# Substitutions in a minibinder against trigger factor

The target was the FKBP-type PPIase domain of trigger factor from Limosilactobacillus fermentum.

Target sequence: GDTVVIDYEGSVDGEKFDGGSADNYSLVLGSGSFIPGFEDQLVGHKAGEDVDVNVTFPEDYHAKDLAGKDALFKVKIHEVKEKQLP

Starting minibinder, 94 residues: SRRFVRAVERALIRAVHRGDLRAFRELISFVGRRRVPVSDGVWVQVFGDVARLGPERFVRVLSPEEKRFLRRQLEVAGALLHPSVVERLRRLLQ

In silico complex, binder last:
Amino acid sequence: GDTVVIDYEGSVDGEKFDGGSADNYSLVLGSGSFIPGFEDQLVGHKAGEDVDVNVTFPEDYHAKDLAGKDALFKVKIHEVKEKQLP
Amino acid sequence: SRRFVRAVERALIRAVHRGDLRAFRELISFVGRRRVPVSDGVWVQVFGDVARLGPERFVRVLSPEEKRFLRRQLEVAGALLHPSVVERLRRLLQ
């Protein structure tokens, strides 16, 4: 899929957590790198958009303080790079 | 300095992106020995890209000490990565 260059800032119950924020992250959509539901919510959005991504961490997630919790990621899309050119 | 850290971070991401295993190993060794404060977001990028590009070859070149260092970073920085990615990396970094 396309590569998006994003900033993201994640929170659980309004509190930011370690590892939940990054700037200028290059994410390949459809790669399966991020927790379920994250990448899908960025599909179809354009550079310059701010997107709220809502996900639930898996119950058996290794980070005990996140497992099973709902998180909000505020995402800013800087670029959308197409995987293939004509 | 902050500029130095950012240069190391960019080099690490580039090494992974290019599949440059020698540079990758040297940067991991350097970061670990010098305690370069690589940001959590950069570790997420490194782990995500390594997993996408074939993590076995990246891990195979690492010493046991370098593997333990990366495992510690994964435990802190793995908060957004897919559970299957984290589990695979944890197994390889044992």

The site was rich in aromatic residues. Binder helix 3 lay against target Tyr25, Val28 and Phe34. The loop between binder helices 5 and 6 set Leu80 among target Tyr8, Phe34, Ile35, Phe38 and Phe73, while its backbone hydrogen-bonded to target Ser33, Ile35 and Tyr61.

All structures and changes in binding described here were computed, not measured. Each mutant was made from, and compared with, the incumbent, the best design up to that point.

## Asp40 to Asn, Pro83 to Phe

Binder Asp40 sat near the like-charged target Asp18, and Pro83 rested on target Tyr61. Together, the substitutions were predicted to be very harmful, and no reliable complex emerged. Losing proline's rigidity at the start of helix 6 may have outweighed any relief of repulsion, though neither change was tested alone.

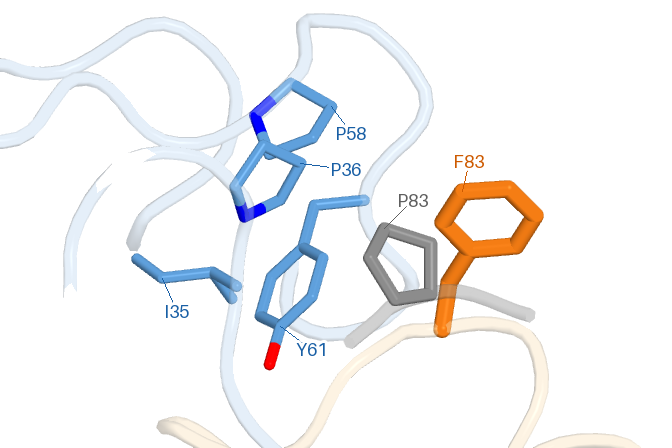
Pro83 to Phe, with the old side chain in gray, the new in orange, and target Ile35, Pro36, Pro58 and Tyr61 in blue. Here and below, any dashes link polar atoms that lie close in one sampled model; the description keeps to bonds found in a majority of the models.

## His82 to Trp

In the binder's loop, His82 paired its backbone with that of target Ser33 and lay against target Phe34 and Pro36. Predicted affinity fell sharply. The mutant could not be placed with confidence, perhaps because the larger indole fitted poorly beside this backbone pairing.

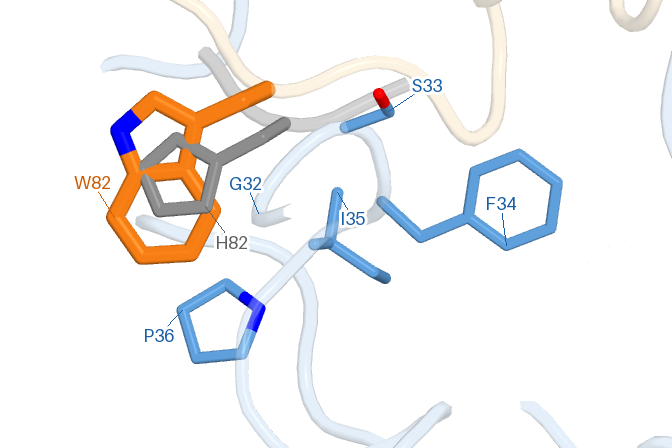
His82 to Trp beside target Ser33, Phe34 and Pro36.

## Val44 to Thr

Val44, in binder helix 3, contacted target Tyr25 and Phe34 and made a backbone hydrogen bond to that tyrosine. The mutant ranked far higher and became the incumbent.

Thr44 kept the Tyr25 interactions but left Phe34. Binder Gln45 gained packing against target Ser26, while Leu80 lost its backbone bond to target Tyr61. Threonine resembles valine in shape but carries a hydroxyl, which may suit a partly exposed edge, although the contacts hardly explain so large a gain.

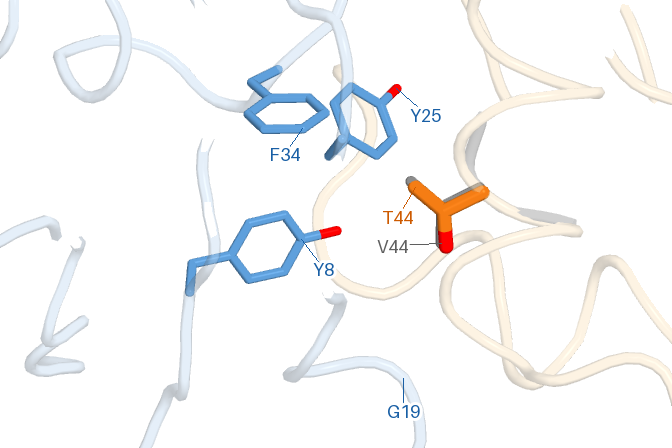
Val44 to Thr with target Tyr8, Tyr25 and Phe34.

## Gln45 to Leu, Gly78 to Ile, Leu81 to Met

Binder Gln45 lay against target Tyr25 and Ser26, hydrogen-bonding to the latter's backbone. The backbones of Gly78 and Leu81 bonded to target Tyr61, and Leu81 touched target Phe34. This set was predicted to impair binding severely, leaving no dependable pose. Leucine cannot replace glutamine's side-chain hydrogen bond, and a branched residue may have crowded position 78.

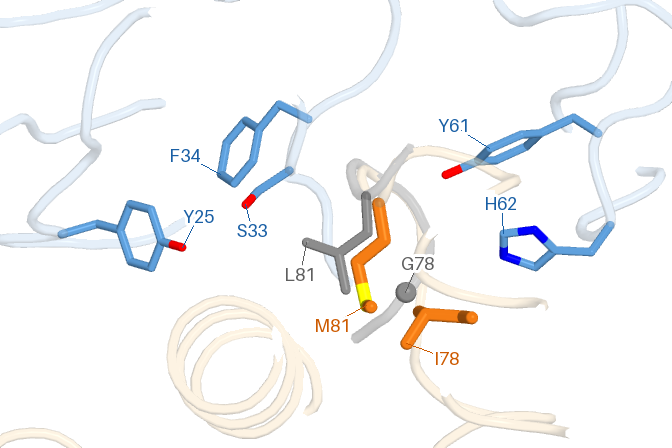
Leu81 to Met and Gly78 to Ile near target Phe34, Tyr61 and His62.

## Gly48 to Ala

Gly48, in binder helix 3, only grazed target Tyr25 and Ser33. The substitution was predicted to be harmless but no real gain, so the incumbent stayed. Ala48 remained just as peripheral, suggesting spare room for a methyl group. Binder Thr44 traded its backbone bond to target Tyr25 for contact with target Phe34.

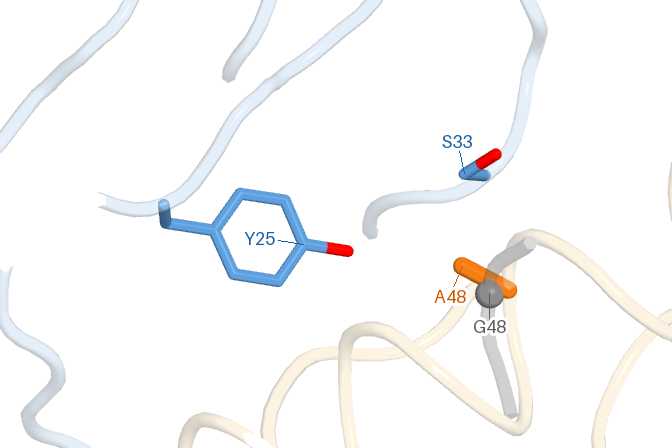
Gly48 to Ala opposite target Tyr25 and Ser33.

## Gly41 to Lys, Glu75 to Asn, His82 to Glu

Binder Gly41 skimmed target Ser21, Ala22 and Tyr25, Glu75 brushed target His62, and His82 lay along target Ser33, Phe34 and Pro36. The mutant ranked far lower, without a credible bound arrangement. Losing the histidine ring is a plausible cause, but the other substitutions may have contributed.

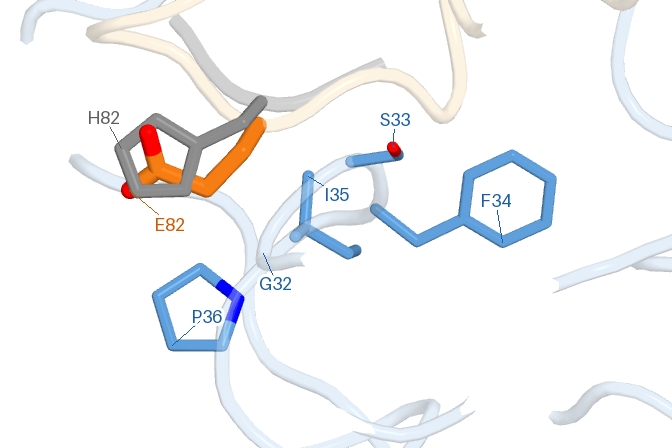
His82 to Glu alongside target Ser33, Phe34 and Pro36.

## Glu75 to Leu, Gly78 to Lys

In binder helix 5, Glu75 scarcely reached target His62, and the Gly78 backbone bonded to target Tyr61. The pair was predicted to weaken binding.

Leu75 stayed marginal, while Lys78 reached target Ala63 and gave up the Tyr61 bond. Binder Val76 lost target Asp18, and Asp40 gained packing and a hydrogen bond with target Gly19. The long lysine may have shifted the binder's seating.

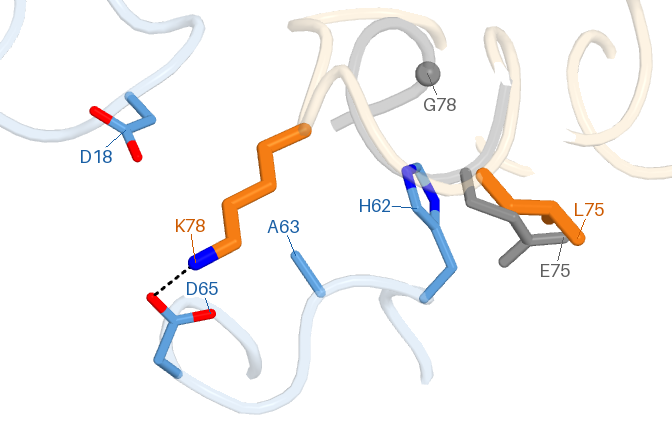
Gly78 to Lys and Glu75 to Leu near target Asp18, His62 and Ala63, with the old binder overlaid on the new pose.

## Gly41 to Phe, His82 to Val

Binder Gly41 lightly touched the target strand bearing Ser21, Ala22 and Tyr25, while His82 leaned on target Phe34 and Pro36. Predicted affinity dropped steeply, and the pose became uncertain. Phenylalanine may have crowded the strand, or valine may have been a poor stand-in for the histidine ring.

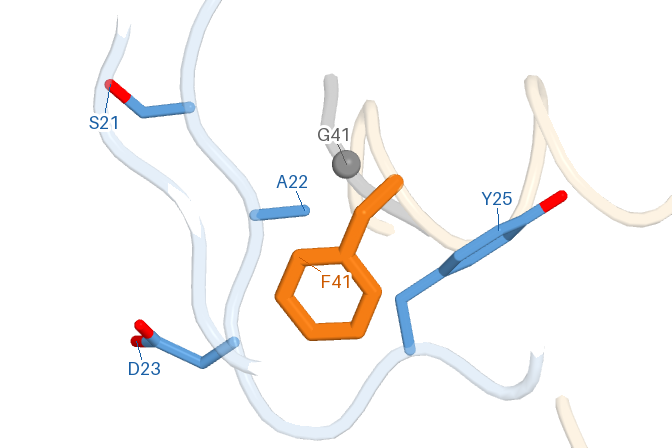
Gly41 to Phe facing target Ser21, Ala22, Asp23 and Tyr25.

## Ser39 to Lys, Trp43 to Met

Neither binder Ser39, in the loop before helix 3, nor Trp43, within that helix, had a lasting target contact. The substitutions were predicted to strengthen binding, and both joined Thr44 in the incumbent. Lys39 formed a salt bridge with target Asp23, whereas Met43 stayed out of contact. Charge pairing at the rim is the likelier explanation, but it was not isolated.

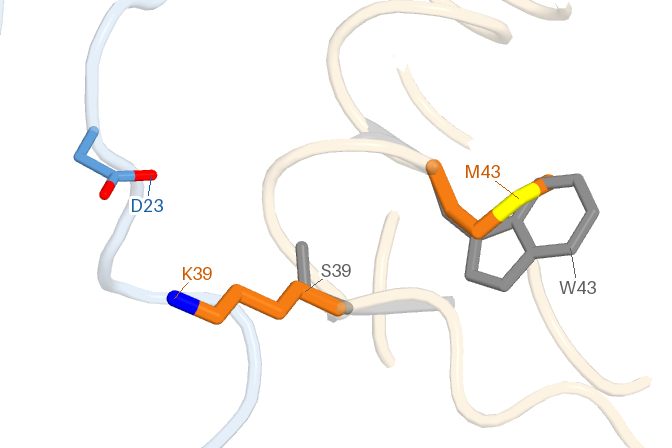
Ser39 to Lys and Trp43 to Met, shown with target Asp23.

## Asp40 to Tyr, Gly48 to Glu

Binder Asp40 made glancing contact with target Asp18 and Gly19, as Gly48 did with target Tyr25 and Ser33. Predicted affinity hardly moved, and neither substitution was kept. Tyr40 settled against target Asp18, and Glu48 packed against and hydrogen-bonded to target Tyr25 and Ser33. Binder Arg52, however, lost target Val28. That loss, or the cost of stripping water from glutamate, may have cancelled the gains.

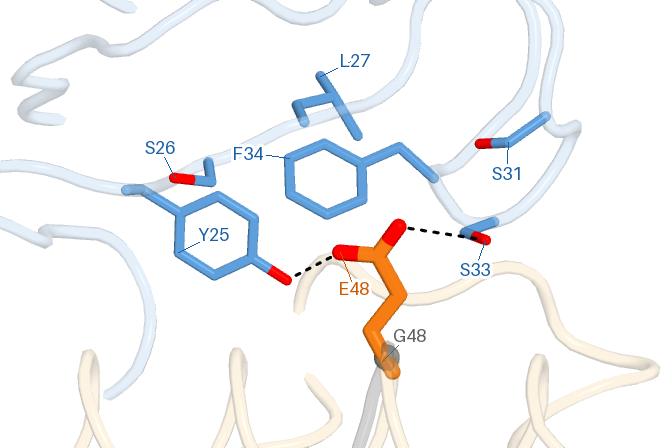
Gly48 to Glu near target Tyr25, Ser33 and Phe34.

## Gly48 to Ala, Glu75 to Pro, Gly78 to Ser

Binder Gly48 still grazed target Tyr25 and Ser33, Glu75 had no steady partner, and the Gly78 backbone bonded to target Tyr61 and His62. This mutant ranked higher, and all three substitutions entered the incumbent.

Ser78 kept the backbone bonds and added a side-chain hydrogen bond to target His62. Ala48 stayed marginal and Pro75 made no lasting contact. Binder Thr44 lost its backbone bond to target Tyr25, and Leu80 lost target Ile35 and Phe38. Since Ala48 alone had been neutral, the serine hydroxyl or stiffening by proline may explain the gain.

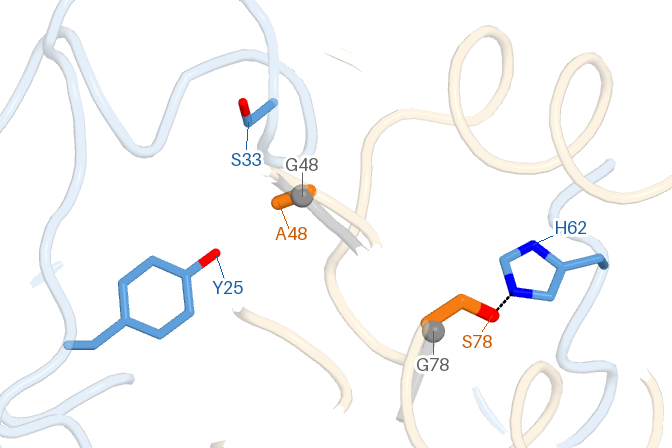
Gly78 to Ser and Gly48 to Ala with target Tyr25, Ser33 and His62.

## His82 to Thr

Binder His82 now touched target Pro36 and kept its backbone pairing with target Ser33. The substitution was predicted to be harmful.

Thr82 preserved the pairing, hydrogen-bonded to the target Gly32 backbone and contacted target Phe34 instead of Pro36. Binder Lys39 regained its bridge to target Asp23, which had lapsed, but Ala79 lost target Phe17. Histidine's fit against Pro36 may matter more than an added hydrogen bond.

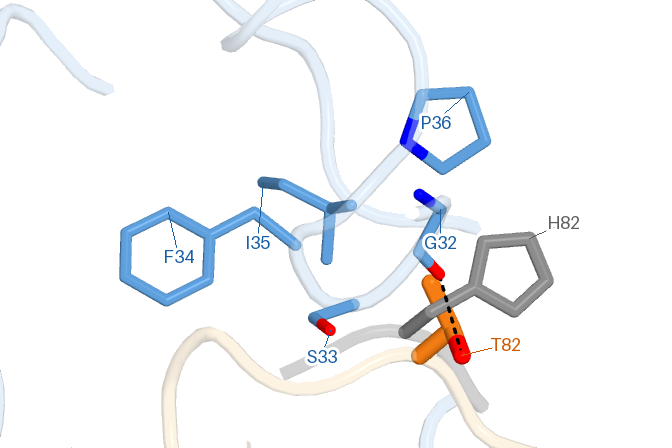
His82 to Thr beside target Gly32, Ser33, Phe34 and Pro36.

## Ala79 to Val

Ala79, in the binder's loop, touched target Phe17 and Gly19 and bonded through its backbone to target Tyr61. The mutant ranked about level and was not adopted. Val79 kept those contacts and added target Leu66. Binder Leu80 recovered target Ile35 and Phe38, and Lys39 bridged to target Asp23. The contacts do not explain why no benefit followed.

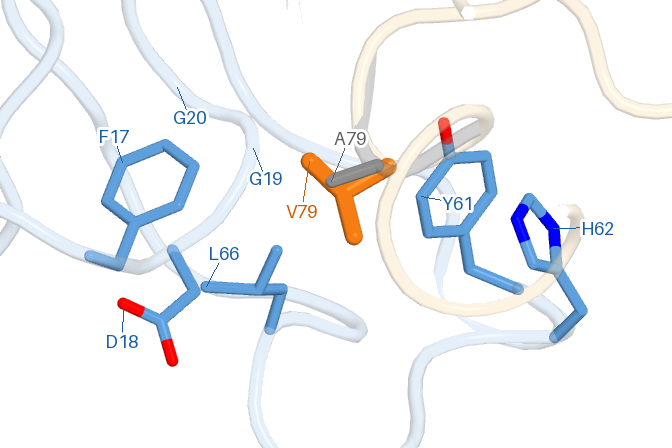
Ala79 to Val among target Phe17, Gly19, Tyr61 and Leu66.

## Gln45 to Phe, Val76 to Gln, Ser78 to Val

Binder Gln45 engaged target Tyr25 and Ser26, Val76 rested on target Asp18, and Ser78 bonded to target Tyr61 and His62. Binding was predicted to weaken greatly, and no trustworthy pose was found. Removing the hydrogen-bonding side chains at 45 and 78, or adding bulk there, may have been responsible.

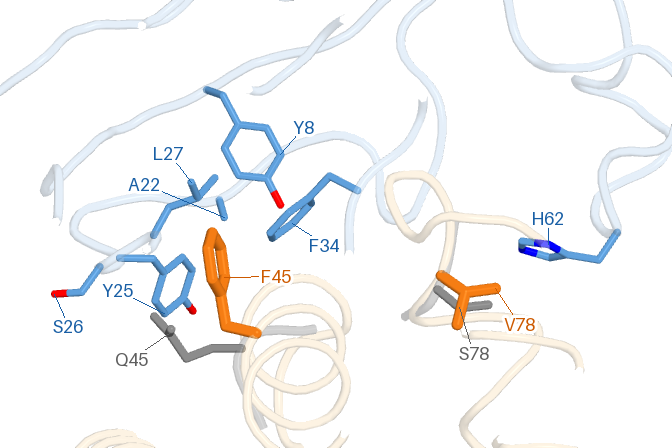
Gln45 to Phe and Ser78 to Val with target Tyr25, Ser26 and His62.

## Leu81 to Lys, Val85 to Ser, Arg90 to Val

Binder Leu81 lay against target Phe34, its backbone bonded to target Tyr61. In helix 6, Val85 skimmed target Gly32 and Ser33, and Arg90 brushed target His62. The mutant ranked far lower.

Lys81 kept leucine's contacts and hydrogen-bonded to target Tyr25, Ser85 bonded to the target Ser33 backbone, and Val90 had no steady partner. Binder Leu80 gained target Phe17 and Phe57, but Arg52, Val76 and Ala79 lost target Val28, Asp18 and Phe17, respectively. Placing a charge against Phe34 may have cost more than the new bonds returned.

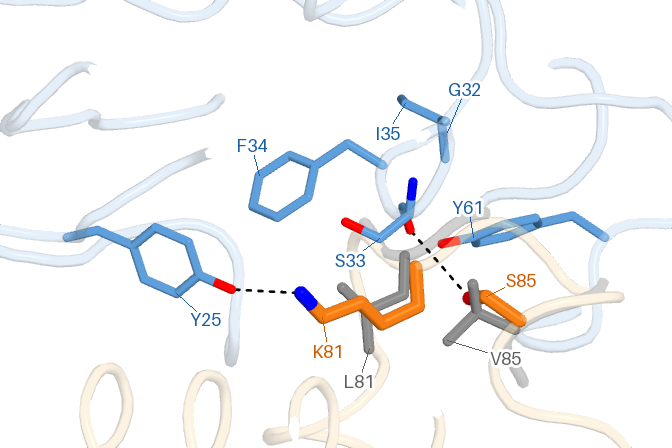
Leu81 to Lys and Val85 to Ser near target Tyr25, Ser33 and Phe34.

## Thr44 to Met, His82 to Asp, Arg90 to Phe

Binder Thr44 touched target Tyr25, His82 engaged target Ser33 and Pro36, and Arg90 just reached target His62. Predicted affinity fell.

Met44 added target Phe34, Asp82 kept only the backbone pairing, and Phe90 made no lasting contact. Binder Ser78 and Leu80 gained packing, but Val76 lost target Asp18 and Ala79 lost target Phe17. As with Thr82, leaving target Pro36 may have hurt, though the substitutions cannot be separated here.

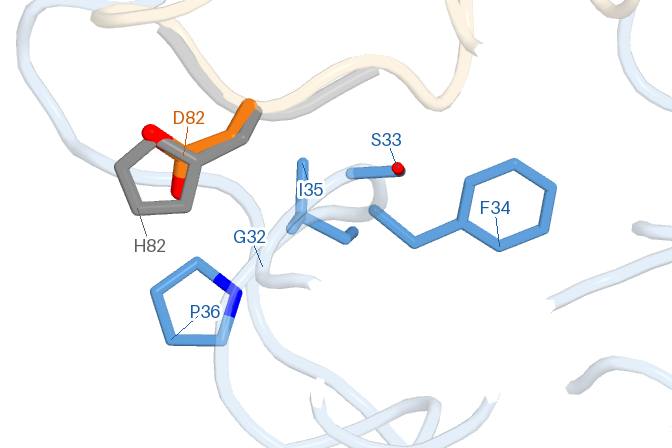
His82 to Asp next to target Ser33, Phe34 and Pro36.

## The final design

The best design carried Ser39 to Lys, Trp43 to Met, Val44 to Thr, Gly48 to Ala, Glu75 to Pro and Gly78 to Ser. It ranked far higher than the start, with a confidently predicted interface.

Final sequence: SRRFVRAVERALIRAVHRGDLRAFRELISFVGRRRVPVKDGVMTQVFADVARLGPERFVRVLSPEEKRFLRRQLPVASALLHPSVVERLRRLLQ

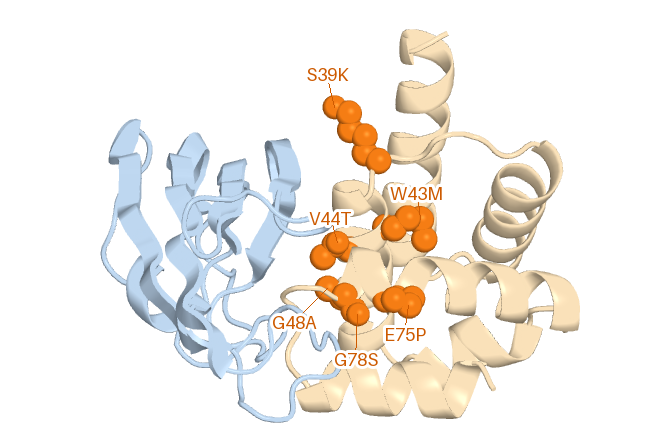
The final complex, with the target in pale blue, the binder in pale orange and substituted side chains as orange spheres.

## What this target wants from a binder

The predictions favored a binder loop at 79 to 82 whose backbone bonded to target Ser33, Ile35 and Tyr61, with hydrophobic Leu80 and Leu81 against the aromatic patch. Position 79 accepted alanine or valine. Histidine was preferred at 82, where every mutant replacing it ranked lower. Beyond the loop, Pro83 and Val86 covered target Tyr61 and His62.

Around this core, the predictions favored threonine at 44, the only gain traced to a single substitution. With less certainty, they favored glutamine at 45 beside target Ser26, a small serine at 78 beside target His62, and lysine at 39 near target Asp23. Position 48 was tolerant.

The combined mutants argued against long or branched side chains at 78, hydrophobic ones at 45, bulk at 41 or 83, and positive charge at 81. Extra contacts alone did not reliably raise predicted affinity.